The target is a tail protein from a viral metagenome.

Target sequence: MVDALLKPIQKARIHNIAVSSGADFLATDLSPSKPPTLFRVMISVDTATRFSAYLIFNGADVVISHFNQGIDLVANCLYIFDILVGSLDTINFIVDDDVTINDFTVQEITAGTQ

Starting antibody Fv, with each chain numbered sequentially: VH: DVQLQESGPGLVKPSQSLSLTCSVTGYSITNENYQNWIRQFPGNKLEWMGYIIRSGRTVYNPSLKNRVSITRDTSKNQFFLKLNSVTAEDTARYYCTRQKRDIFYWGQGTLVTVSA VL: DIVMTQSQKFMSTSVGDRVSITCKASQNIGGFVAWYQQKPGQSPKLLIYSASTRFTGVPDRFTGSGSGTDFTLTINNMKSEDLADYFCQQDYNVPFTFGAGTKLELK

Folding the sequences together gives this model.
Amino acid sequence: MVDALLKPIQKARIHNIAVSSGADFLATDLSPSKPPTLFRVMISVDTATRFSAYLIFNGADVVISHFNQGIDLVANCLYIFDILVGSLDTINFIVDDDVTINDFTVQEITAGTQ
Amino acid sequence: DVQLQESGPGLVKPSQSLSLTCSVTGYSITNENYQNWIRQFPGNKLEWMGYIIRSGRTVYNPSLKNRVSITRDTSKNQFFLKLNSVTAEDTARYYCTRQKRDIFYWGQGTLVTVSA
Amino acid sequence: DIVMTQSQKFMSTSVGDRVSITCKASQNIGGFVAWYQQKPGQSPKLLIYSASTRFTGVPDRFTGSGSGTDFTLTINNMKSEDLADYFCQQDYNVPFTFGAGTKLELK
């Protein structure tokens, strides 16, 4: 019953891929299907690093948001973060060190759709 | 040896655009996370203007009200500041910086005076 | 914007003294504070980053402390070459912001 109220839509996945410091995680920035929407981000990295999102608001204004209050992720720990992405917004992700992404997923959480 | 050197006109007329170049040696601007512009006003107040990161994305200080543009030429290992519609209040020493996480490496700075 | 407040604009000191310069953030910024020294005609020189980590080549008489909102730069055994302006800076979030500075002067 509860599962029928929330329908996660997988928007991205990265598994066992090395990424360079400051490189975008995704070739194409993510947009919400039905803005505003909650994006649930899950990540684990092999080396401690600062994890951040780029938010492009209203098609123009770029802001960086540091996950985990700017504290480095602990290596090989799974983290889950939620971030709101508005109707004209897009999002992408970076880290501040060369790491292997053990796993990374983004799910869009929307109400009442199948 | 890493060096950042600012260059550009030292005098700009009001209502025109200020354009500066940061020439970088000793590292590649495509290998660093952040290239910043920071200015220091008479009276020593410091203001971060914005940065461009490795991917080419830019983030600007909202206080500049979209007057600012940061670009780069990776083949020349240079990045640039453009500030539109300048007034006397934009008179400052302009620094380019290399930023690696929490560490900022500063250029020498160049004085730009906005005067009729 | 995160406001960084250095409440004392000037501090009088003597060679050999222990000097403490304070900086207060308008919100919790963890340990994302840097301290700079600036002498006339020079660019700012990084002393401390991440609240307490001394930058390469900086004498160990410079120490940084604090977390959250209250940060301190301490100079032990003050030397005449330490007479300068000192600025705190937050790099927790954009726009990065600086304190107004504290100038050390001889008594």
């Amino acid at each position: 019953m509860v599962d029928a109220l929330l329908k996660p839509i997988q928007k991205a996945r990265i598994h066992n891929i090395a990424v360079s410091s400051g490189a975008d995680f995704l070739a194409t920035d993510l947009s919400p299907s039905k803005p505003p929407t909650l994006f649930r981000v899950m990540i684990s990295v092999d080396t401690a690093t600062r994890f951040s999102a780029y938010l492009i608001f209203n098609g123009a204004d770029v802001v960086i948001s540091h996950f985990n209050q700017g504290i480095d992720l602990v290596a090989n720990c799974l983290y889950i973060f939620d971030i709101l992405v508005g109707s004209l917004d897009t999002i992408n992700f970076i880290v501040d060190d060369d790491v292997t992404i053990n796993d990374f997923t983004v799910q869009e959480i929307t109400a009442g759709t199948q | 040896d890493v060096q950042l050197q600012e260059s550009g006109p030292g005098l700009v007329k009001p209502s025109q655009s200020l354009s500066l170049t940061c020439s970088v040696t000793g590292y590649s601007i495509t290998n660093e996370n952040y290239q910043n512009w920071i200015r220091q006003f008479p009276g020593n107040k410091l203001e971060w203007m914005g940065y461009i990161i490795r991917s080419g994305r830019t983030v600007y200080n909202p206080s500049l009200k979209n007057r600012v543009s940061i670009t780069r030429d990776t083949s020349k290992n240079q990045f640039f500041l453009k500030l539109n519609s300048v007034t006397a209040e934009d008179t400052a020493r302009y620094y380019c910086t290399r930023q690696k996480r929490d560490i900022f490496y500063w250029g020498q700075g160049t004085l730009v005076t906005v005067s009729a | 914007d995160i406001v960084m407040t250095q409440s004392q604009k000037f501090m009088s000191t003597s060679v050999g003294d222990r000097v403490s310069i304070t900086c207060k953030a308008s919100q919790n910024i963890g340990g994302f504070v840097a301290w700079y020294q600036q002498k006339p005609g020079q660019s700012p020189k990084l002393l401390i980053y991440s609240a307490s980590t001394r930058f390469t080549g900086v004498p160990d008489r410079f120490t940084g402390s604090g977390s959250g909102t209250d940060f301190t730069l301490t100079i032990n055994n003050m030397k005449s070459e330490d007479l300068a302006d000192y600025f705190c800076q937050q790099d927790y979030n954009v726009p990065f912001t600086f304190g107004a500075g504290t100038k050390l002067e001889l008594k």

All structures and effects on binding described here are predicted by computation, and none has been measured.

## Design 1

VH R54 hydrogen-bonds to the backbone of target S21 and rests against target G22, while VH E32 and VL G30 make no lasting contact. What does VH E32V + VH R54N + VL G30E do?

It is predicted to stabilize the complex greatly and becomes the best design so far. VH N54 keeps the arginine's contacts, VH V32 stays unengaged, and VL E30 reaches target Q69. New hydrogen bonds join VH Y51 to target Y54 and the VL Y92 backbone to target H66, which VL F32 now also touches. The whole interface may fit more closely, but no single substitution can be credited.

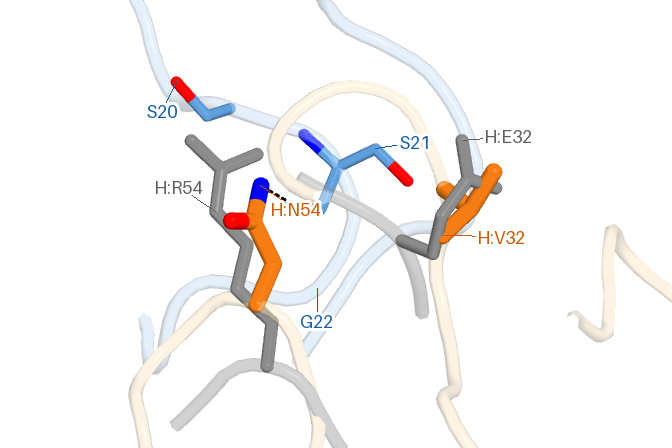
VH R54N and VH E32V are shown with target S20, S21 and G22, with old side chains gray, new ones orange and target residues blue. In every panel, a dashed line is a polar contact in that particular model; the discussion ignores those that don't recur across predictions.

## Design 2

VH V59 touches target V62. VH R101 forms salt bridges with target D72 and D97, contacts target D96 and lies near the like-charged target R50. How does adding VH V59A + VH R101H to the best design so far turn out?

The predicted effect is strongly negative, and neither substitution is kept. No reliable pose emerges. Histidine, shorter and mostly neutral, probably cannot replace the salt bridges, and alanine offers less hydrophobic surface.

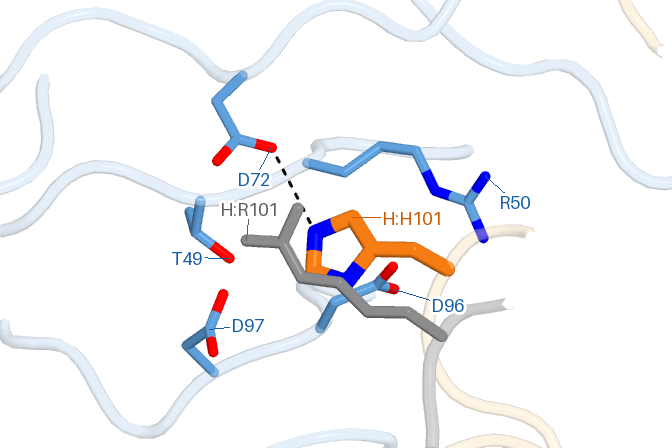
VH R101H is shown with target T49, R50, D72, D96 and D97.

## Design 3

VH Y34, in CDR-H1, only grazes target Y54, I94 and D96. What happens when VH Y34F removes its hydroxyl?

The result is a much poorer predicted binder and is set aside. The ring still brushes target Y54 and I94 but no longer D96, and VL V94 loses target V62. The hydroxyl may help seat the loop, though such faint contacts hardly explain so large an effect.

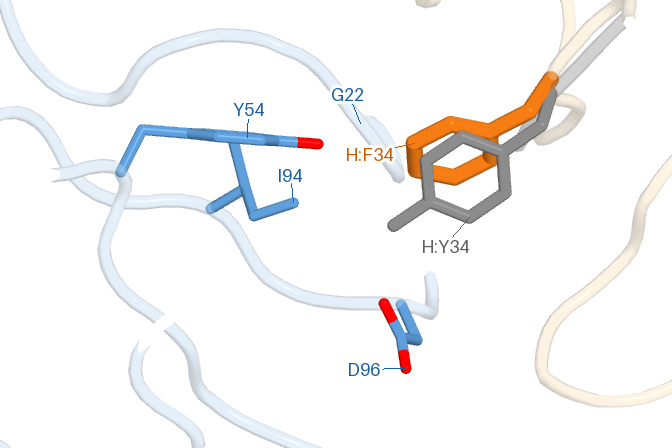
VH Y34F is shown with target G22, Y54, I94 and D96.

## Design 4

VL F32 lies against target H66 and G70. That histidine is also skimmed by VL D91 and held by VL Y92 through packing and a backbone hydrogen bond. What follows from VL F32L + VL D91G + VL Y92P?

By the model, this design is far less likely to bind, so it is dropped. VL L32 and G91 make no steady contact, and VL P92 touches target H66 without the hydrogen bond. VH Y51 and VL E30 also lose their partners. Losing aromatic rings and altering the CDR-L3 backbone could both contribute.

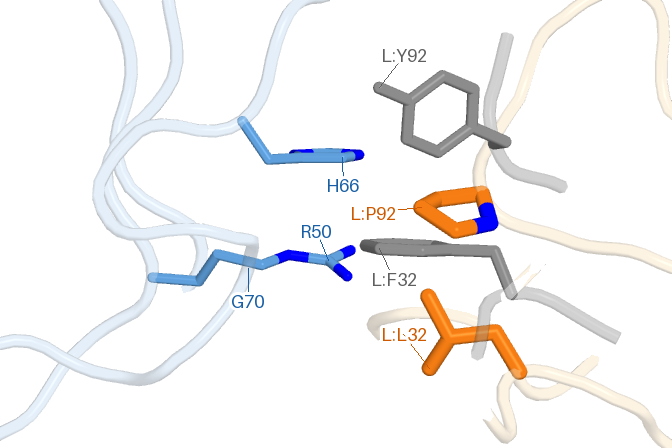
VL Y92P and VL F32L are shown with target R50, H66 and G70.

## Design 5

VH S55 sits against target A23 and D24, VH R57 forms salt bridges with target D24 and D29 while leaning on target Y54, and VL Y92 holds target H66. How does VH S55L + VH R57K + VL Y92R fare?

It is predicted to destabilize the complex severely and is discarded. The antibody cannot be placed with confidence. Lysine keeps the charge but may not span both aspartates as arginine can, although either accompanying substitution could be responsible.

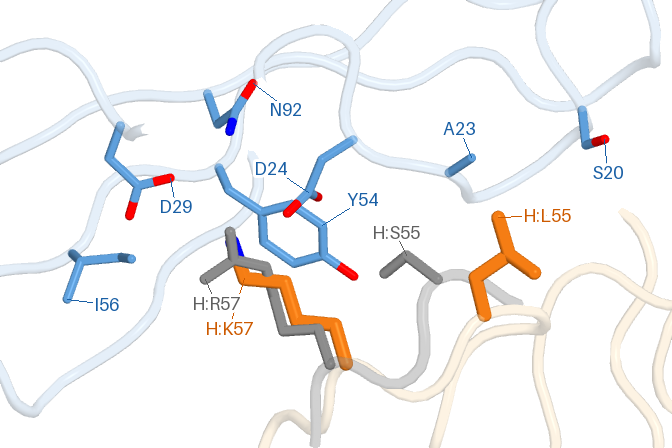
VH R57K and VH S55L are shown with target A23, D24, D29 and Y54.

## Design 6

VH D102 forms a salt bridge with target R50. VL N93 contacts target V63 and I64, hydrogen-bonding to the latter's backbone. What is the effect of VH D102Y + VL N93D?

The predicted effect is large and negative, leaving the best design so far unchanged. With no dependable pose, chemistry can only suggest reasons: tyrosine lacks the negative charge, and an aspartate side chain cannot donate a hydrogen bond as asparagine can.

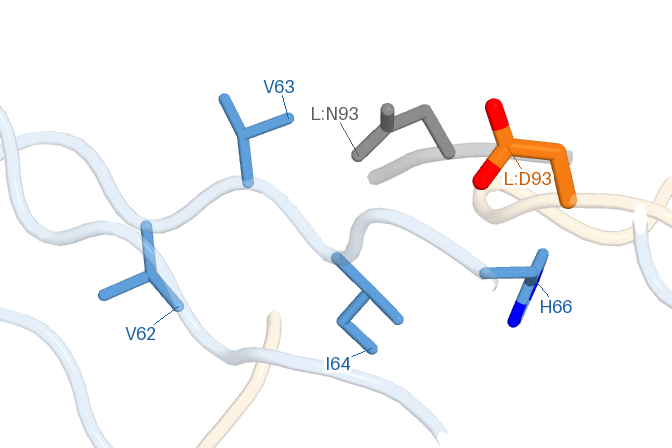
VL N93D is shown with target V62, V63, I64 and H66.

## Design 7

VH R57 pairs with target D24 and D29, while VL F32 and Y92 meet target H66. What comes of VH R57K + VL F32M + VL Y92H?

This is a far poorer predicted binder and is not retained. Its binding geometry is uncertain. Each exchange looks mild, but together they may weaken two separate patches at once.

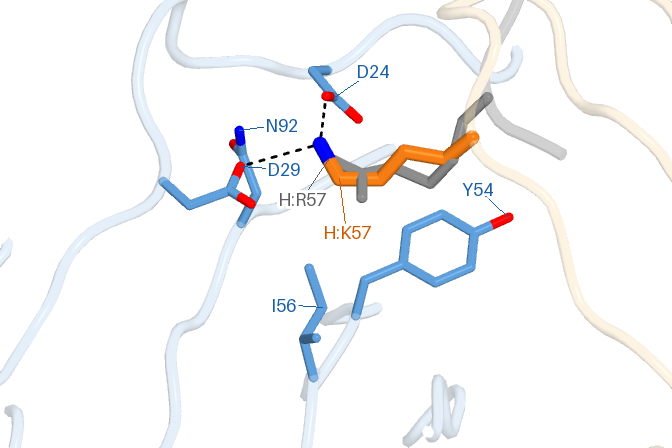
VH R57K is shown with target D24, D29, Y54, I56 and N92.

## Design 8

VL E30 touches target Q69, VL F32 covers target H66 and G70, and VL V94 meets target V62. How does VL E30T + VL F32T + VL V94I compare with the best design so far?

The model makes it much less likely to bind, and it is dropped. VL I94 reaches target V62 and I64, and VH R101 gains a salt bridge to target D96. However, neither threonine holds a contact, and VH D102 loses its bridge to target R50. The losses apparently outweigh the gains.

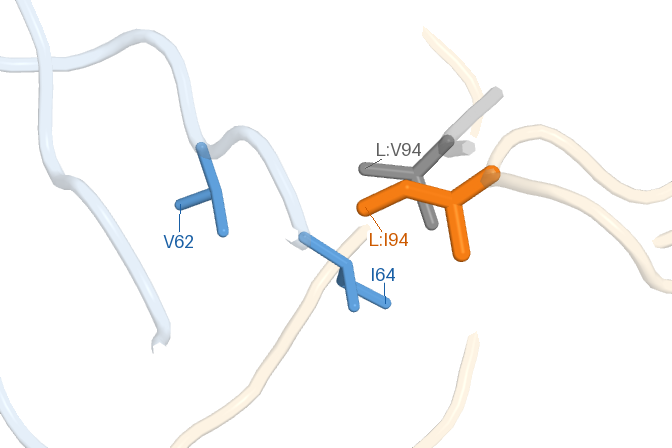
VL V94I is shown with target V62 and I64.

## Design 9

VH N33 hydrogen-bonds to target S21 and D96, VH R57 pairs with target D24 and D29, and VL Y92 engages target H66. What does VH N33D + VH R57E + VL Y92F do?

These substitutions are predicted to destabilize the complex greatly, and none is kept. No trustworthy pose is found. Repulsion is a plausible cause, since both new carboxylates replace partners of target aspartates.

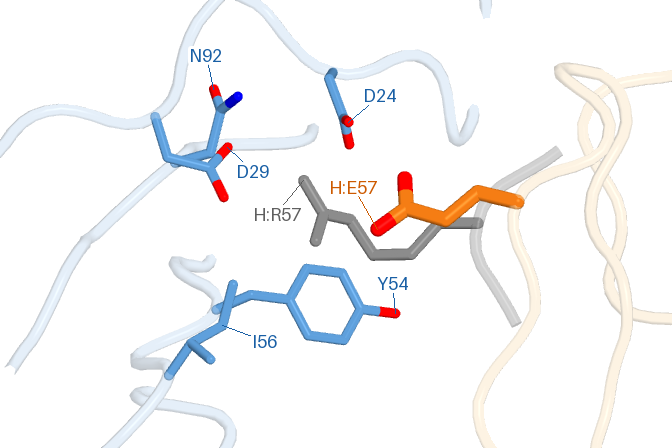
VH R57E, laid onto the earlier design's pose, is shown with target D24, D29 and Y54.

## Design 10

VH Y51 hydrogen-bonds to target Y54, and VL F32 rests on target H66 and G70. What if VH Y51F + VL F32Y removes one hydroxyl and adds another?

The predicted effect is strongly negative, so both are discarded. VH F51 trades its hydrogen bond for contact with target I64. VL Y32 touches target R50 and G70, bonding to the latter's backbone, but neither it nor VL Y92 packs against target H66. The new bond seemingly fails to compensate.

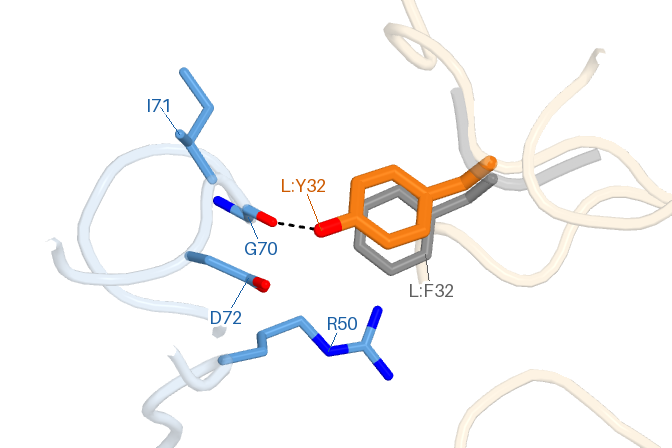
VL F32Y is shown with target R50, G70, I71 and D72, with the old binder laid onto the new pose.

## Design 11

VH Y51 makes its hydrogen bond to target Y54 from CDR-H2. How does VH Y51L fare alone?

It yields a much poorer predicted binder, and tyrosine stays. Leucine finds no stable contact. Although VH Y34 settles against target I94, VL Y92 releases target H66 and VL N93 loses its packing with target I64. The tyrosine's reach and hydroxyl probably help position both chains.

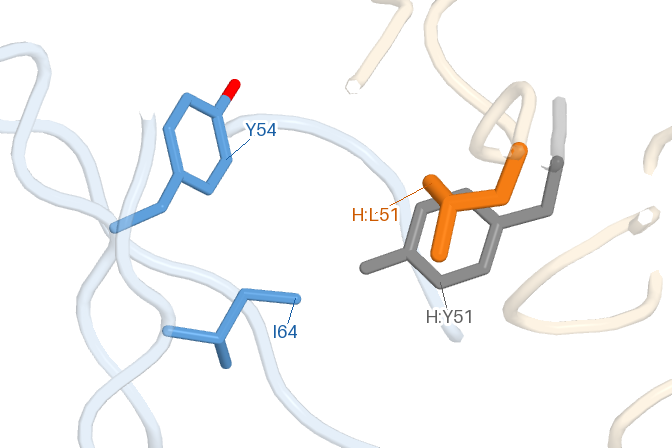
VH Y51L is shown with target Y54 and I64.

## Design 12

VL F32, in CDR-L1, lies across target H66 and G70. What does VL F32T do by itself?

By the model, binding becomes far less likely, so phenylalanine remains. Threonine makes no lasting contact, VL E30 loses target Q69, and VL Y92 loses target H66. The ring appears to support neighboring contacts as well as its own.

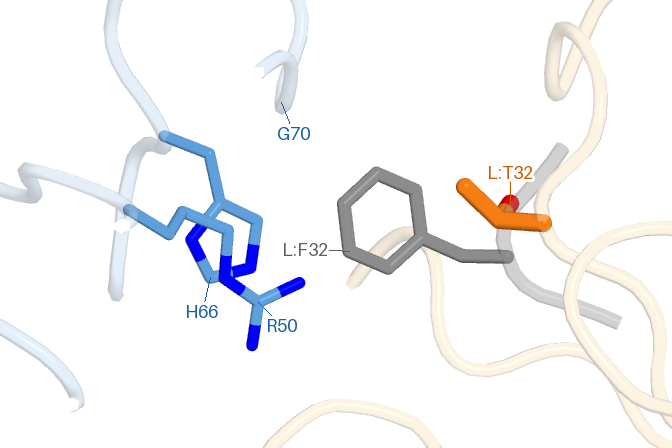
VL F32T is shown with target R50, H66 and G70.

## Design 13

VH V59, in CDR-H2, touches target V62. What does VH V59I change?

The predicted effect is positive, and this becomes the best design so far. Isoleucine touches the same residue, so no new partner explains the gain. Its extra carbon may fill this hydrophobic contact more snugly.

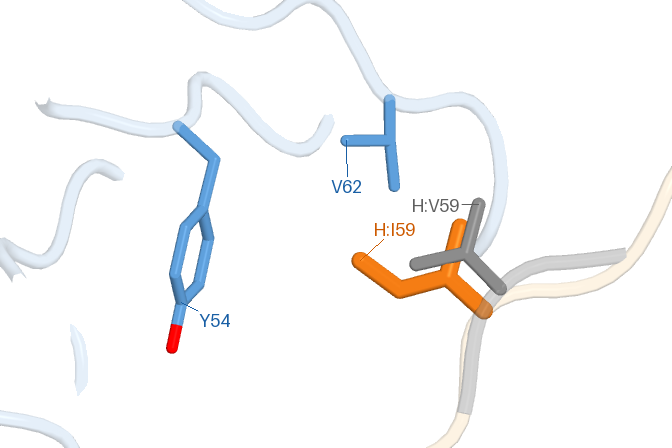
VH V59I is shown with target Y54 and V62.

## Design 14

VH I53 and R57 both lean on target Y54, and the arginine also bridges target D24 and D29. How does VH I53Q + VH R57L turn out?

It is predicted to destabilize the complex sharply and is set aside. VH L57 keeps target Y54 but forms no salt bridges, while VH Q53 only brushes target D24 and Y54. The pose shifts, and VH N54 and S55 lose packing along target G22 to D24. The missing charge may unmoor CDR-H2, though glutamine could contribute.

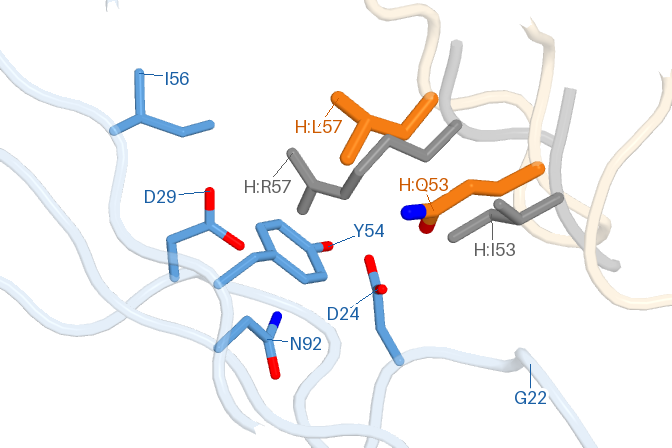
VH R57L and VH I53Q are shown with target G22, D24, D29 and Y54.

## Design 15

VH D102, in CDR-H3, pairs with target R50. What happens when VH D102E lengthens the side chain?

The design is a far poorer predicted binder, so aspartate stays. The salt bridge survives, but VH R101 now presses against target R50, VL F32 loses the contact it had gained with that residue, and VL E30 leaves target Q69. The extra length probably disturbs a tightly arranged cluster of charges.

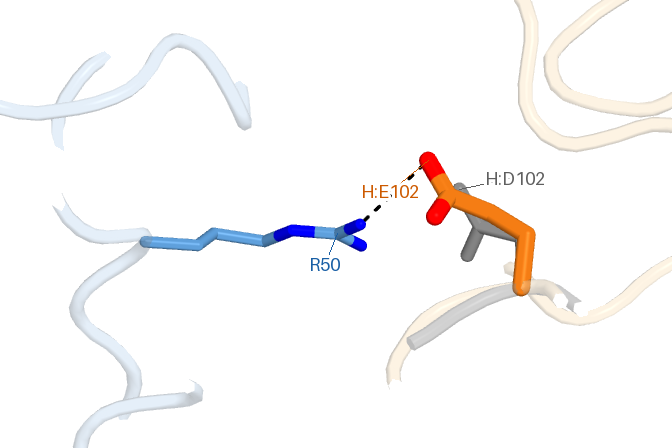
VH D102E is shown with target R50.

## Design 16

In the best design so far, VH Y34 hydrogen-bonds to target D96 and VH I53 rests on target Y54. What results from VH Y34F + VH I53N?

The pair is predicted to stabilize the complex, and both are kept. VH F34 packs against target I94, while VH N53 hydrogen-bonds to target D24 and the backbone of target G22. VH N33 and S55 gain bonds to the backbones of target D96 and D24, respectively. Since VH Y34F alone was unfavorable earlier, this polar network may offset or accommodate it, but VH I53N is untested alone and VH I59 is now present too.

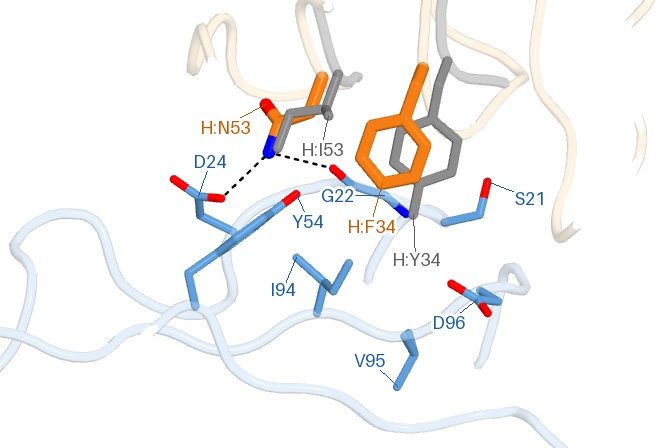
VH I53N and VH Y34F are shown with target G22, D24, Y54, I94 and D96.

## What the predictions favor

Design 16 is the best overall and a far better predicted binder than the start. It carries VH E32V + Y34F + I53N + R54N + V59I, together with VL G30E.

Its sequence: VH: DVQLQESGPGLVKPSQSLSLTCSVTGYSITNVNFQNWIRQFPGNKLEWMGYINNSGRTIYNPSLKNRVSITRDTSKNQFFLKLNSVTAEDTARYYCTRQKRDIFYWGQGTLVTVSA VL: DIVMTQSQKFMSTSVGDRVSITCKASQNIEGFVAWYQQKPGQSPKLLIYSASTRFTGVPDRFTGSGSGTDFTLTINNMKSEDLADYFCQQDYNVPFTFGAGTKLELK

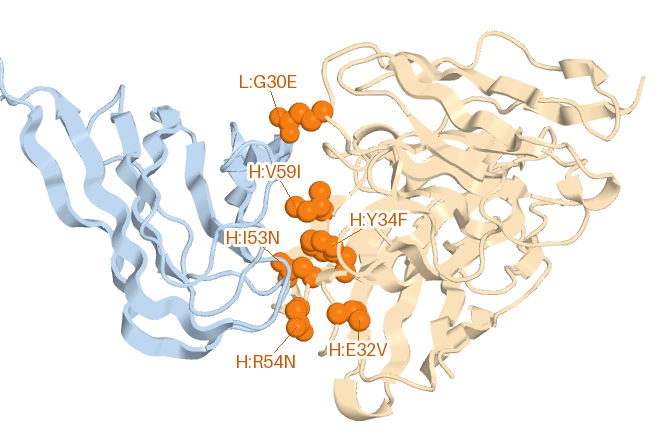
The whole final complex is shown with the target pale blue, the binder pale orange and side chains that differ from the start as orange spheres.

The predictions favor matched charges: arginine at VH 57 for target D24 and D29, arginine at VH 101 for target D72 and D97, and aspartate rather than glutamate at VH 102 for target R50. Small polar side chains at VH 53 to 55 suit the target loop from S21 to D24, while asparagines at VH 33 and VL 93 bond to the target backbone. Apart from VH 102, these preferences are inferred from combined substitutions.

Single substitutions support tyrosine at VH 51 for target Y54, phenylalanine at VL 32 for target H66 and G70, and isoleucine at VH 59 for target V62. VL Y92 completes the patch around target H66.

The predictions argue against placing acids opposite the target's aspartates, shrinking these aromatic residues, or removing the VH Y34 hydroxyl on its own. Even a conservative exchange can be costly in the model when it unsettles neighboring contacts.